# Mutating a nanobody against a homeobox-leucine zipper protein

The target is a homeobox-leucine zipper protein from malvids, possibly just one domain of it.

Target sequence: MEKKKRLTSEQLDSLESSFQEEIKLDPDRKMKLARELGLQPRQVAVWFQNRRARWKAKQLERLYDSLKLEFDAVSREKQKLQDEVS

Starting nanobody, numbered sequentially along the chain: QVQLQESGGGLVQAGGSLRLSCTASGRTDNINLMGWFRQAPGKDREFVAAISGSGRSTDNAGSVKGRFTISRDNAKNTVYLQMNSLKPEDTAVYYCAAEVPRSSGSYDYDYYWGQGTQVTVSS

Predicted starting complex, target first:
């Protein structure tokens, strides 16, 4: 019997709310959340680990995208100034 | 719209200390995670430290564990990085970062960062 293992939106909302309060998961919080959400304690632990990792990756991605946009704008302005030498 | 302004960078001798501050302005009533990243000359950006929205829970990169402490004053919309026992390897531009819900009660986020503040640790 293979059931879909994806989290429901209610489970995700509760996990996200708990993460916003405390980003680290002690054993008591893990067991409590697992019981309340009908999840295995390991599922809760993995979710928290992945959520922290996702935040770090997203921040680095956004910083890169923002710097690239600024670099491209500065590069266009430099080209305009070089063209004015004529 | 959230703007982040870092301060507290500068030149310091190895073994010394600095305290970085980052103050958020604009739409600040719902800022979630805040933290610090850094980029050393010739290296990729790396995570330094993070603090939860409540300010009660922190995470530090292994390279700074025991030397750097992140803290937060939500009344002032300010996050701090206390950097002790500084090493030349800590020389970098330090960037403040924030995670902000796109709408009240949302778990869909925008990500903001400041312009950076230079920290230089001389040997």
């Amino acid at each position: 019997m293979e059931k879909k293992k994806r989290l429901t939106s209610e489970q995700l909302d509760s996990l996200e709310s708990s993460f916003q309060e405390e980003i680290k998961l002690d054993p008591d919080r893990k067991m409590k959340l697992a019981r309340e959400l009908g999840l295995q304690p390991r599922q809760v632990a993995v979710w928290f680990q992945n959520r922290r990792a996702r935040w770090k990756a997203k921040q680095l991605e956004r910083l890169y995208d923002s710097l690239k946009l600024e670099f491209d704008a500065v590069s266009r302005e430099k080209q305009k100034l070089q063209d004015e030498v004529s | 719209q959230v703007q982040l302004q870092e301060s507290g960078g500068g030149l310091v001798q190895a073994g010394g200390s600095l305290r970085l501050s980052c103050t958020a302005s604009g739409r600040t009533d719902n800022i979630n995670l805040m933290g610090w990243f850094r980029q050393a000359p010739g290296k990729d950006r790396e995570f330094v430290a993070a603090i939860s929205g409540s300010g009660r829970s922190t995470d530090n990169a292994g390279s700074v564990k025991g030397r750097f402490t992140i803290s937060r004053d939500n009344a002032k919309n300010t996050v701090y990085l206390q950097m002790n026992s500084l090493k030349p390897e800590d020389t970098a531009v330090y960037y403040c970062a924030a995670e902000v819900p796109r709408s009240s009660g949302s778990y869909d986020y925008d990500y903001y960062w400041g312009q950076g503040t230079q920290v230089t640790v001389s040997s």

All structures and outcomes here are computed predictions, and none has been tested experimentally.

## G35E

A colleague thinks G35E makes the nanobody bind more poorly than its parent, the best design so far. Do you agree?

Result: The prediction sides with the colleague, by a wide margin. Binder Gly35, in CDR1, only grazes target Trp55, and with glutamate there the model finds no reliable binding pose. Glycine has no side chain, so a long, charged one may simply lack room.

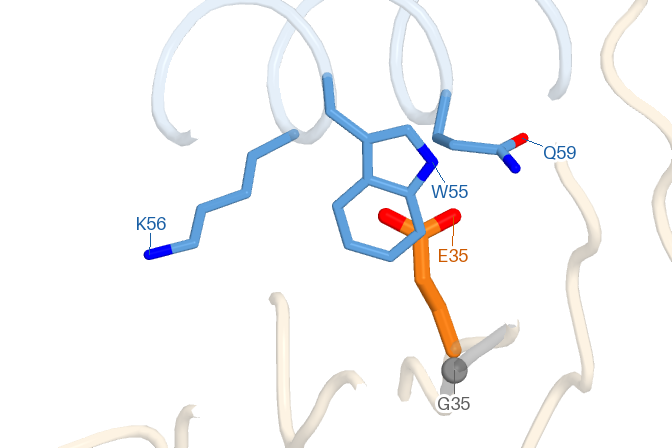
G35E overlaid on the parent's pose, with the old residue gray, the new one orange, and target Trp55, Lys56 and Gln59 blue. In every panel, a dashed line is a polar contact in that particular model; the text counts only contacts that most of the models share.

## E99L

Does the E99L candidate bind the target more tightly than the parent?

Result: No, predicted binding is far weaker. Binder Glu99, in CDR3, forms a salt bridge with target Arg51 and rests against Trp55. Leucine offers a nonpolar surface but cannot pair with arginine, which may be why no convincing complex emerges.

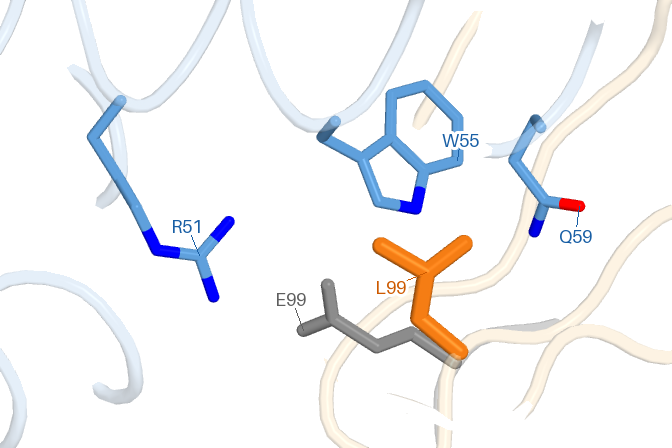
E99L overlaid on the parent's pose, near target Arg51, Trp55 and Gln59.

## L33I/T58I

Which way does affinity move with L33I/T58I?

Result: Upward in the prediction, and this candidate becomes the parent. Binder Ile33, in CDR1, sits against target Phe19, Ile23 and Trp55, just as leucine does. Binder position 58, in CDR2, only brushes target Ile23 and Lys24 with either side chain. Elsewhere, framework Arg45 and Tyr95 gain contacts with target Tyr64 and Leu63, respectively.

Isoleucine branches closer to the backbone than leucine and may fit the hydrophobic patch better. Still, neither mutated position changes partners, and neither mutation can take the credit alone.

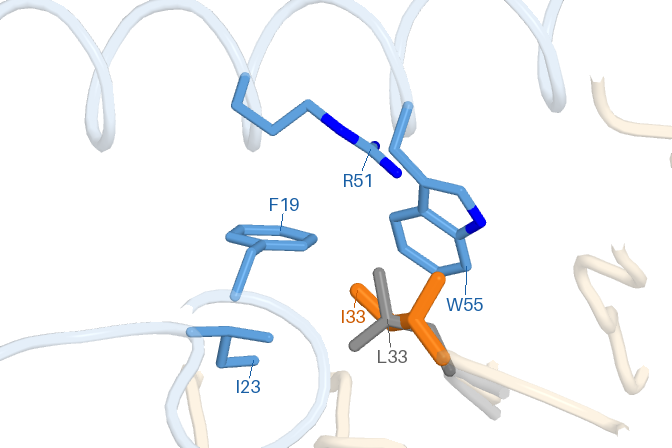
L33I beside target Phe19, Ile23, Arg51 and Trp55.

## Y107R

Is your colleague right to suspect that Y107R weakens binding?

Result: No, it is predicted to bind more strongly, and the mutation is carried forward. Binder Tyr107, in CDR3, lies against target Asp13 and Glu16. Arginine keeps the Glu16 contact and forms a salt bridge with Asp13, so a positive charge appears to suit this acidic stretch of helix.

Other contacts shift too: binder Tyr112 and Trp113 gain hydrogen bonds to target Gln59, while binder Gly53 and Ser54 lose backbone bonds to target Gln20.

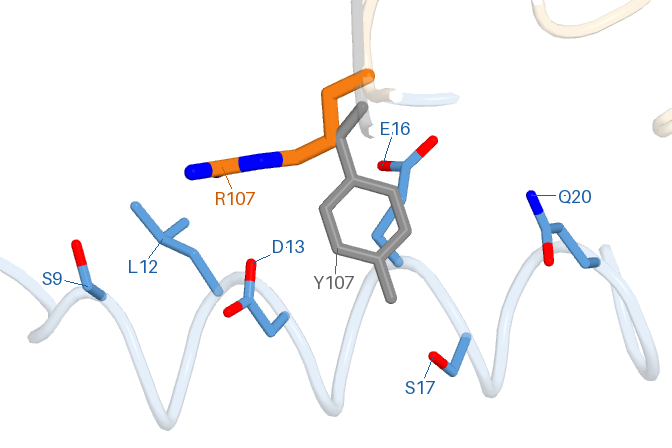
Y107R beside target Leu12, Asp13 and Glu16.

## P101R/R107Y

Does P101R/R107Y give a tighter hold on the target?

Result: No, the modelled hold is much weaker. In CDR3, binder Arg101 touches and hydrogen-bonds to target Gln20, which proline hardly reaches. Restoring binder Tyr107, however, gives up the salt bridge to target Asp13. That reverses the previous gain and probably contributes, though Arg101 may carry its own cost.

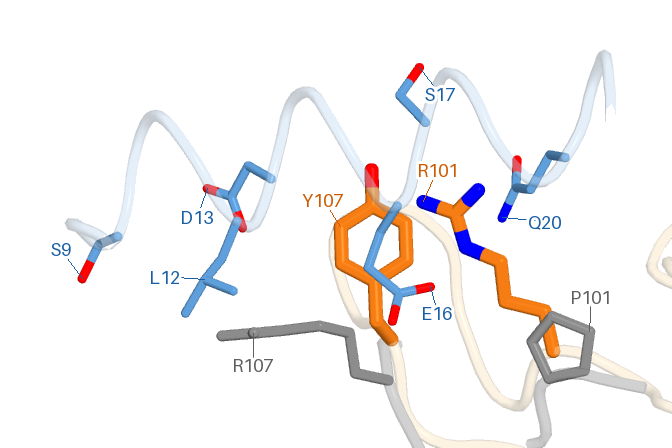
P101R/R107Y with target Asp13, Glu16 and Gln20.

## A98L/E99Y/R107N

Where does A98L/E99Y/R107N take the affinity?

Result: Steeply downward, according to the model, which cannot place this candidate with confidence. Binder Ala98 has little contact with target Gln59, but binder Glu99 and Arg107 form salt bridges to target Arg51 and Asp13. Replacing both charges with neutral side chains is a plausible cause, although the three effects cannot be separated.

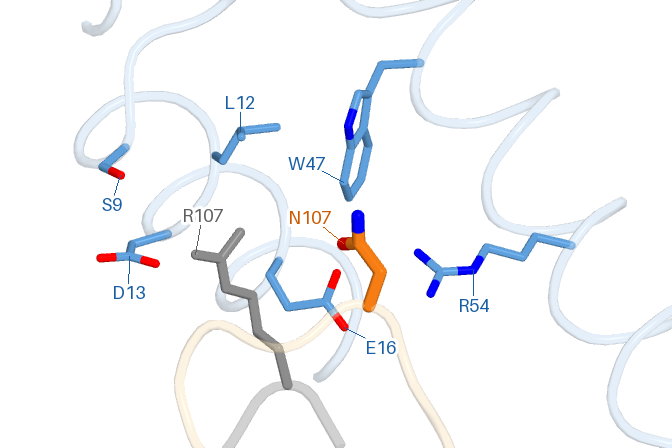
R107N overlaid on the parent's pose, near target Leu12, Asp13 and Glu16.

## S52I/R56H/Y111N

Your colleague expects S52I/R56H/Y111N to bind less well than the parent. What is your opinion?

Result: The prediction agrees, showing a large loss and no dependable pose. In the parent, binder Ser52 hydrogen-bonds to the backbone of target Glu21, and binder Arg56 pairs with target Glu21 and Glu22. Binder Tyr111 lies across target Trp55, Lys58, Gln59 and Arg62. Isoleucine lacks the hydroxyl, histidine is mostly uncharged, and asparagine has no broad ring, so any of them could hurt.

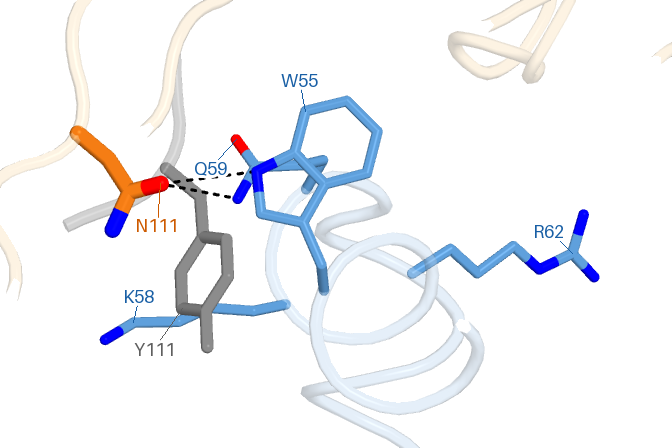
Y111N with target Trp55, Lys58, Gln59 and Arg62.

## N30G/G53A/P101R

Does N30G/G53A/P101R bind more tightly than the parent?

Result: Yes, predicted binding is tighter, and all three mutations pass into the new parent. Binder Gly53 scarcely meets target Gln20, whereas Ala53 nestles against it, and the backbones of binder residues 53 and 54 regain their hydrogen bonds to it. Binder Asn32 loses its contact with that glutamine.

Binder position 30 makes no lasting contact before or after, and position 101 only skims target Gln20 with either side chain. Alanine steadying CDR2 is therefore a tempting explanation, but it is not tested alone.

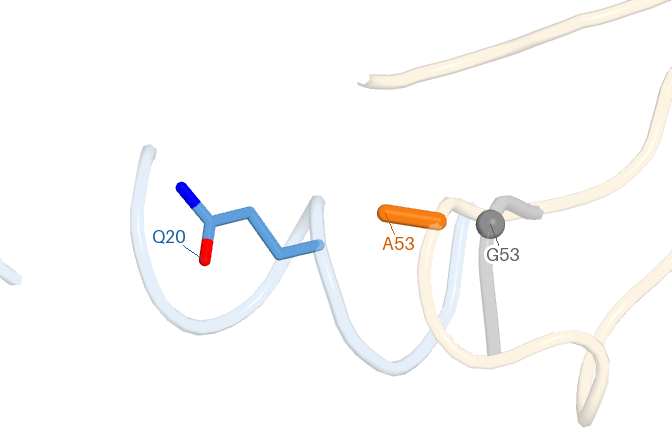
G53A beside target Gln20.

## D59G

In which direction does D59G shift affinity?

Result: Far downward in the prediction, with no trustworthy pose. Binder Asp59, in CDR2, forms salt bridges with target Lys24, Arg52 and Lys56. Glycine leaves this positive cluster without its partner and may also loosen the binder's backbone.

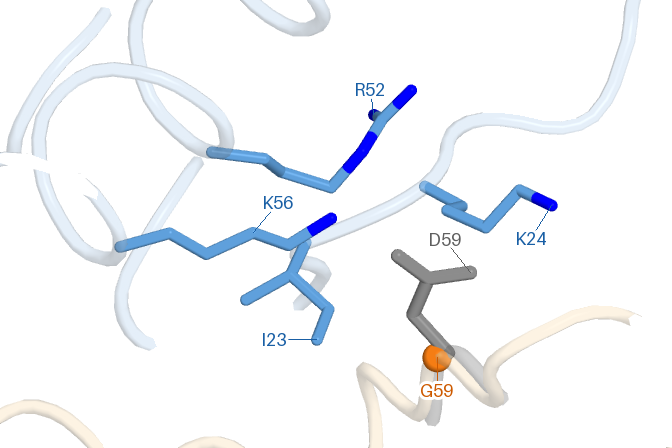
D59G overlaid on the parent's pose, near target Lys24, Arg52 and Lys56.

## I51W/S52L

Is it true, as your colleague believes, that I51W/S52L binds more poorly?

Result: Yes, computed binding is much poorer, and the pose is uncertain. Binder Ile51 only grazes target Ile23, while binder Ser52 bonds to the backbone of target Glu21 and touches Glu22. Leucine cannot make that side-chain hydrogen bond, and the two larger residues may crowd CDR2 against the target's loop.

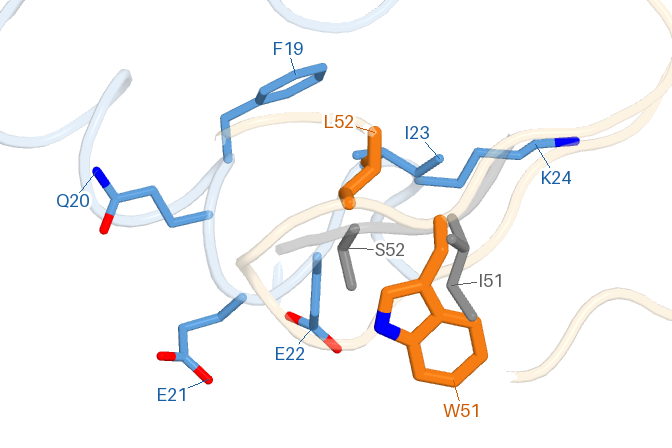
I51W/S52L overlaid on the parent's pose, near target Glu21, Glu22 and Ile23.

## I51F/S52M

Is I51F/S52M a tighter binder than the parent?

Result: No, it is predicted to be far weaker, again without a reliable pose. Methionine is more flexible than leucine, but it too lacks the hydroxyl that reaches target Glu21. All three replacements of binder Ser52 are larger and nonpolar, which suggests a need for a small polar residue, though each comes with other mutations.

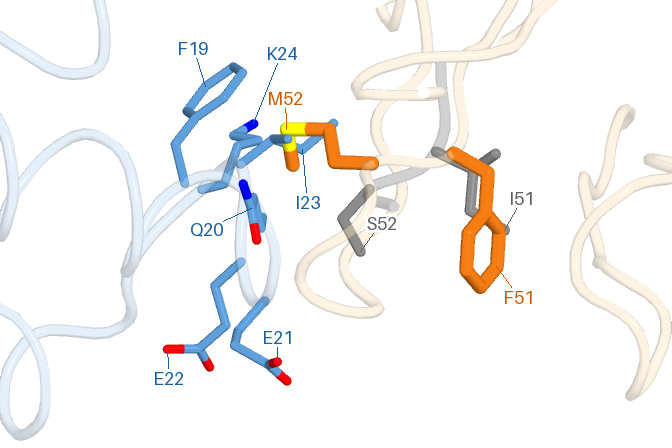
I51F/S52M overlaid on the parent's pose, near target Glu21, Glu22 and Ile23.

## E99M

Does affinity rise, fall or stay put with E99M?

Result: Predicted affinity falls sharply, and no credible complex forms. Methionine has roughly the reach of binder Glu99 and could in principle lie against target Trp55, but it cannot form the salt bridge to Arg51. As with leucine, the missing charge seems to matter, even though the parent's glutamate sits near the like charge of target Glu16.

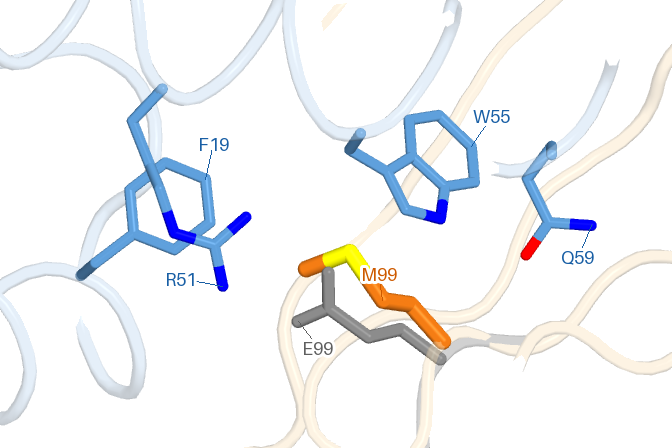
E99M overlaid on the parent's pose, near target Phe19, Arg51 and Trp55.

## G35H/I51V/R107V

Your colleague bets that G35H/I51V/R107V binds less strongly. Would you bet the same?

Result: The model backs that bet, predicting a large drop with no clear pose. Histidine adds bulk at binder position 35 beside target Trp55, and binder Val107 cannot replace arginine's salt bridge to target Asp13. I51V trims a residue with little target contact. The first two look the likelier causes, but their shares are unknown.

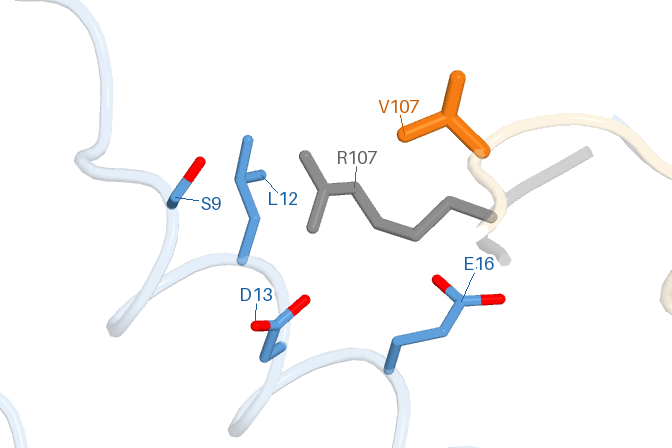
R107V overlaid on the parent's pose, near target Leu12, Asp13 and Glu16.

## A53G/I58T/R107G

Does A53G/I58T/R107G tighten binding?

Result: No, modelled binding is much weaker. Binder Arg107 touches target Leu12 and pairs with Asp13, whereas Gly107 makes no stable contact. Binder Gly53 keeps the backbone bond to target Gln20 but loses alanine's packing, and position 58 stays marginal. Binder Asp59 also loses its salt bridge to target Arg52. Together these losses seem to outweigh the packing gained elsewhere.

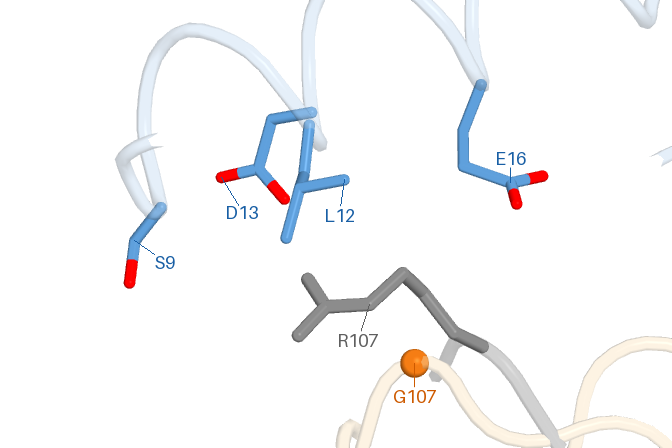
R107G with target Ser9, Leu12, Asp13 and Glu16.

## E99D

Which way does E99D move the affinity?

Result: A long way down, by prediction. Binder Asp99 keeps both the salt bridge to target Arg51 and the contact with Trp55, so the contacts do not explain the loss. Aspartate is one methylene shorter than glutamate and may reach the same partners only with poorer geometry.

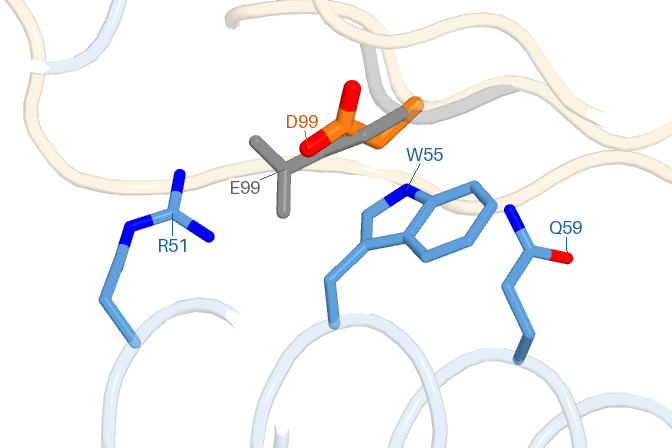
E99D with target Arg51, Trp55 and Gln59.

## I33V/R107Y

Your colleague considers I33V/R107Y a poorer binder than the parent. Is that so?

Result: Yes, it is predicted to be far poorer. The smaller binder Val33 still meets target Phe19 and Trp55 but no longer reaches Ile23. Binder Tyr107 rests on target Asp13 and Glu16, without arginine's salt bridge or its contact with Leu12. Thinner packing and lost charge pairing may both contribute.

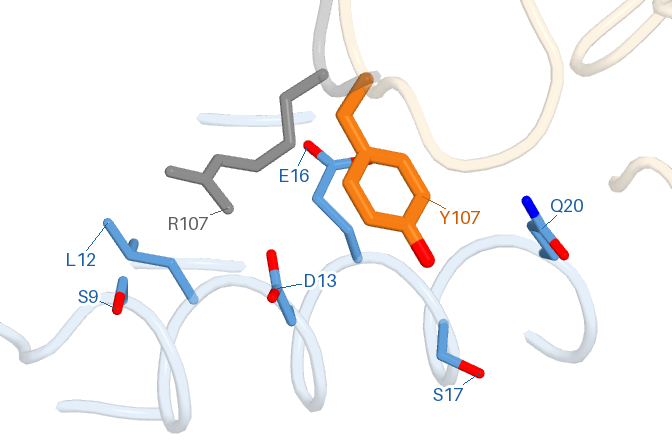
R107Y with target Leu12, Asp13 and Glu16.

## G35A/Y111D

Does G35A/Y111D grip the target more tightly than the parent?

Result: No, predicted binding is far weaker, and the model offers no firm pose. Alanine adds a methyl group near target Trp55. Aspartate puts a short, charged group in place of the ring of binder Tyr111, which covers target Trp55, Lys58, Gln59 and Arg62. The positive charges nearby apparently do not rescue the candidate, and either mutation could be responsible.

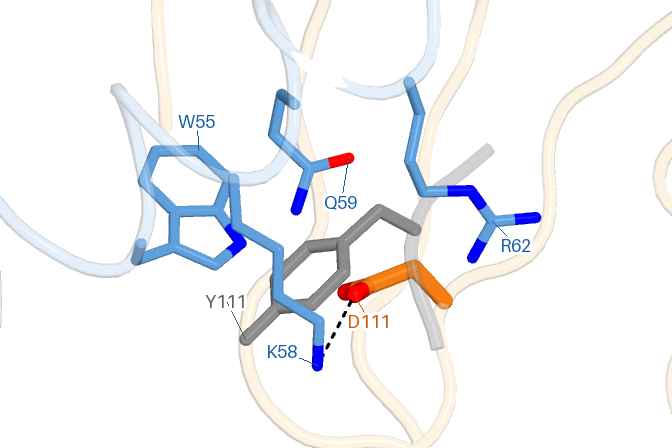
Y111D with target Trp55, Lys58, Gln59 and Arg62.

## N30G/L33I/G53A/T58I/P101R/Y107R

These accumulated mutations make up the best design overall, which is predicted to bind far better than the starting nanobody, through a confidently modelled interface.

Final sequence: QVQLQESGGGLVQAGGSLRLSCTASGRTDGINIMGWFRQAPGKDREFVAAISASGRSIDNAGSVKGRFTISRDNAKNTVYLQMNSLKPEDTAVYYCAAEVRRSSGSRDYDYYWGQGTQVTVSS

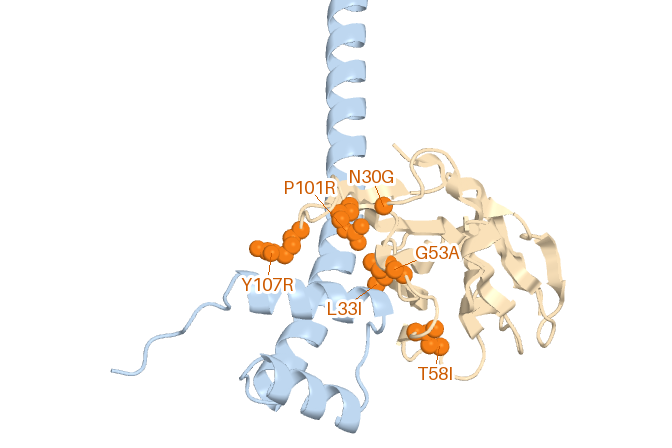
The whole final complex, with the target pale blue, the binder pale orange, and side chains that differ from the start as orange spheres.

## What this target wants from a binder

The predictions favor a nonpolar core around target Trp55, formed by binder Ile33, Phe37, Phe47, Ala50 and Tyr111, with Trp113 covering target Leu60 and Leu63 nearby. Of these, only positions 33 and 111 are varied, always alongside other mutations. They appear to prefer, respectively, a hydrophobic side chain that reaches target Ile23 and a broad aromatic ring.

Around the core, the predictions favor matched charges, and single mutations give the clearest evidence here. Binder Asp59 faces target Lys24, Arg52 and Lys56, and binder Arg107 faces target Asp13. Binder Glu99 pairs with target Arg51, where even aspartate is a poor substitute.

Along target Gln20 to Lys24, the favored designs use small CDR2 residues that hydrogen-bond to the target's backbone: Ser52, Ala53, Ser54 and Ser57.

The predictions argue against removing the paired charges, shortening binder Glu99 or enlarging binder Gly35. More tentatively, they also argue against nonpolar bulk at binder positions 51 and 52, and against giving up the ring at 111.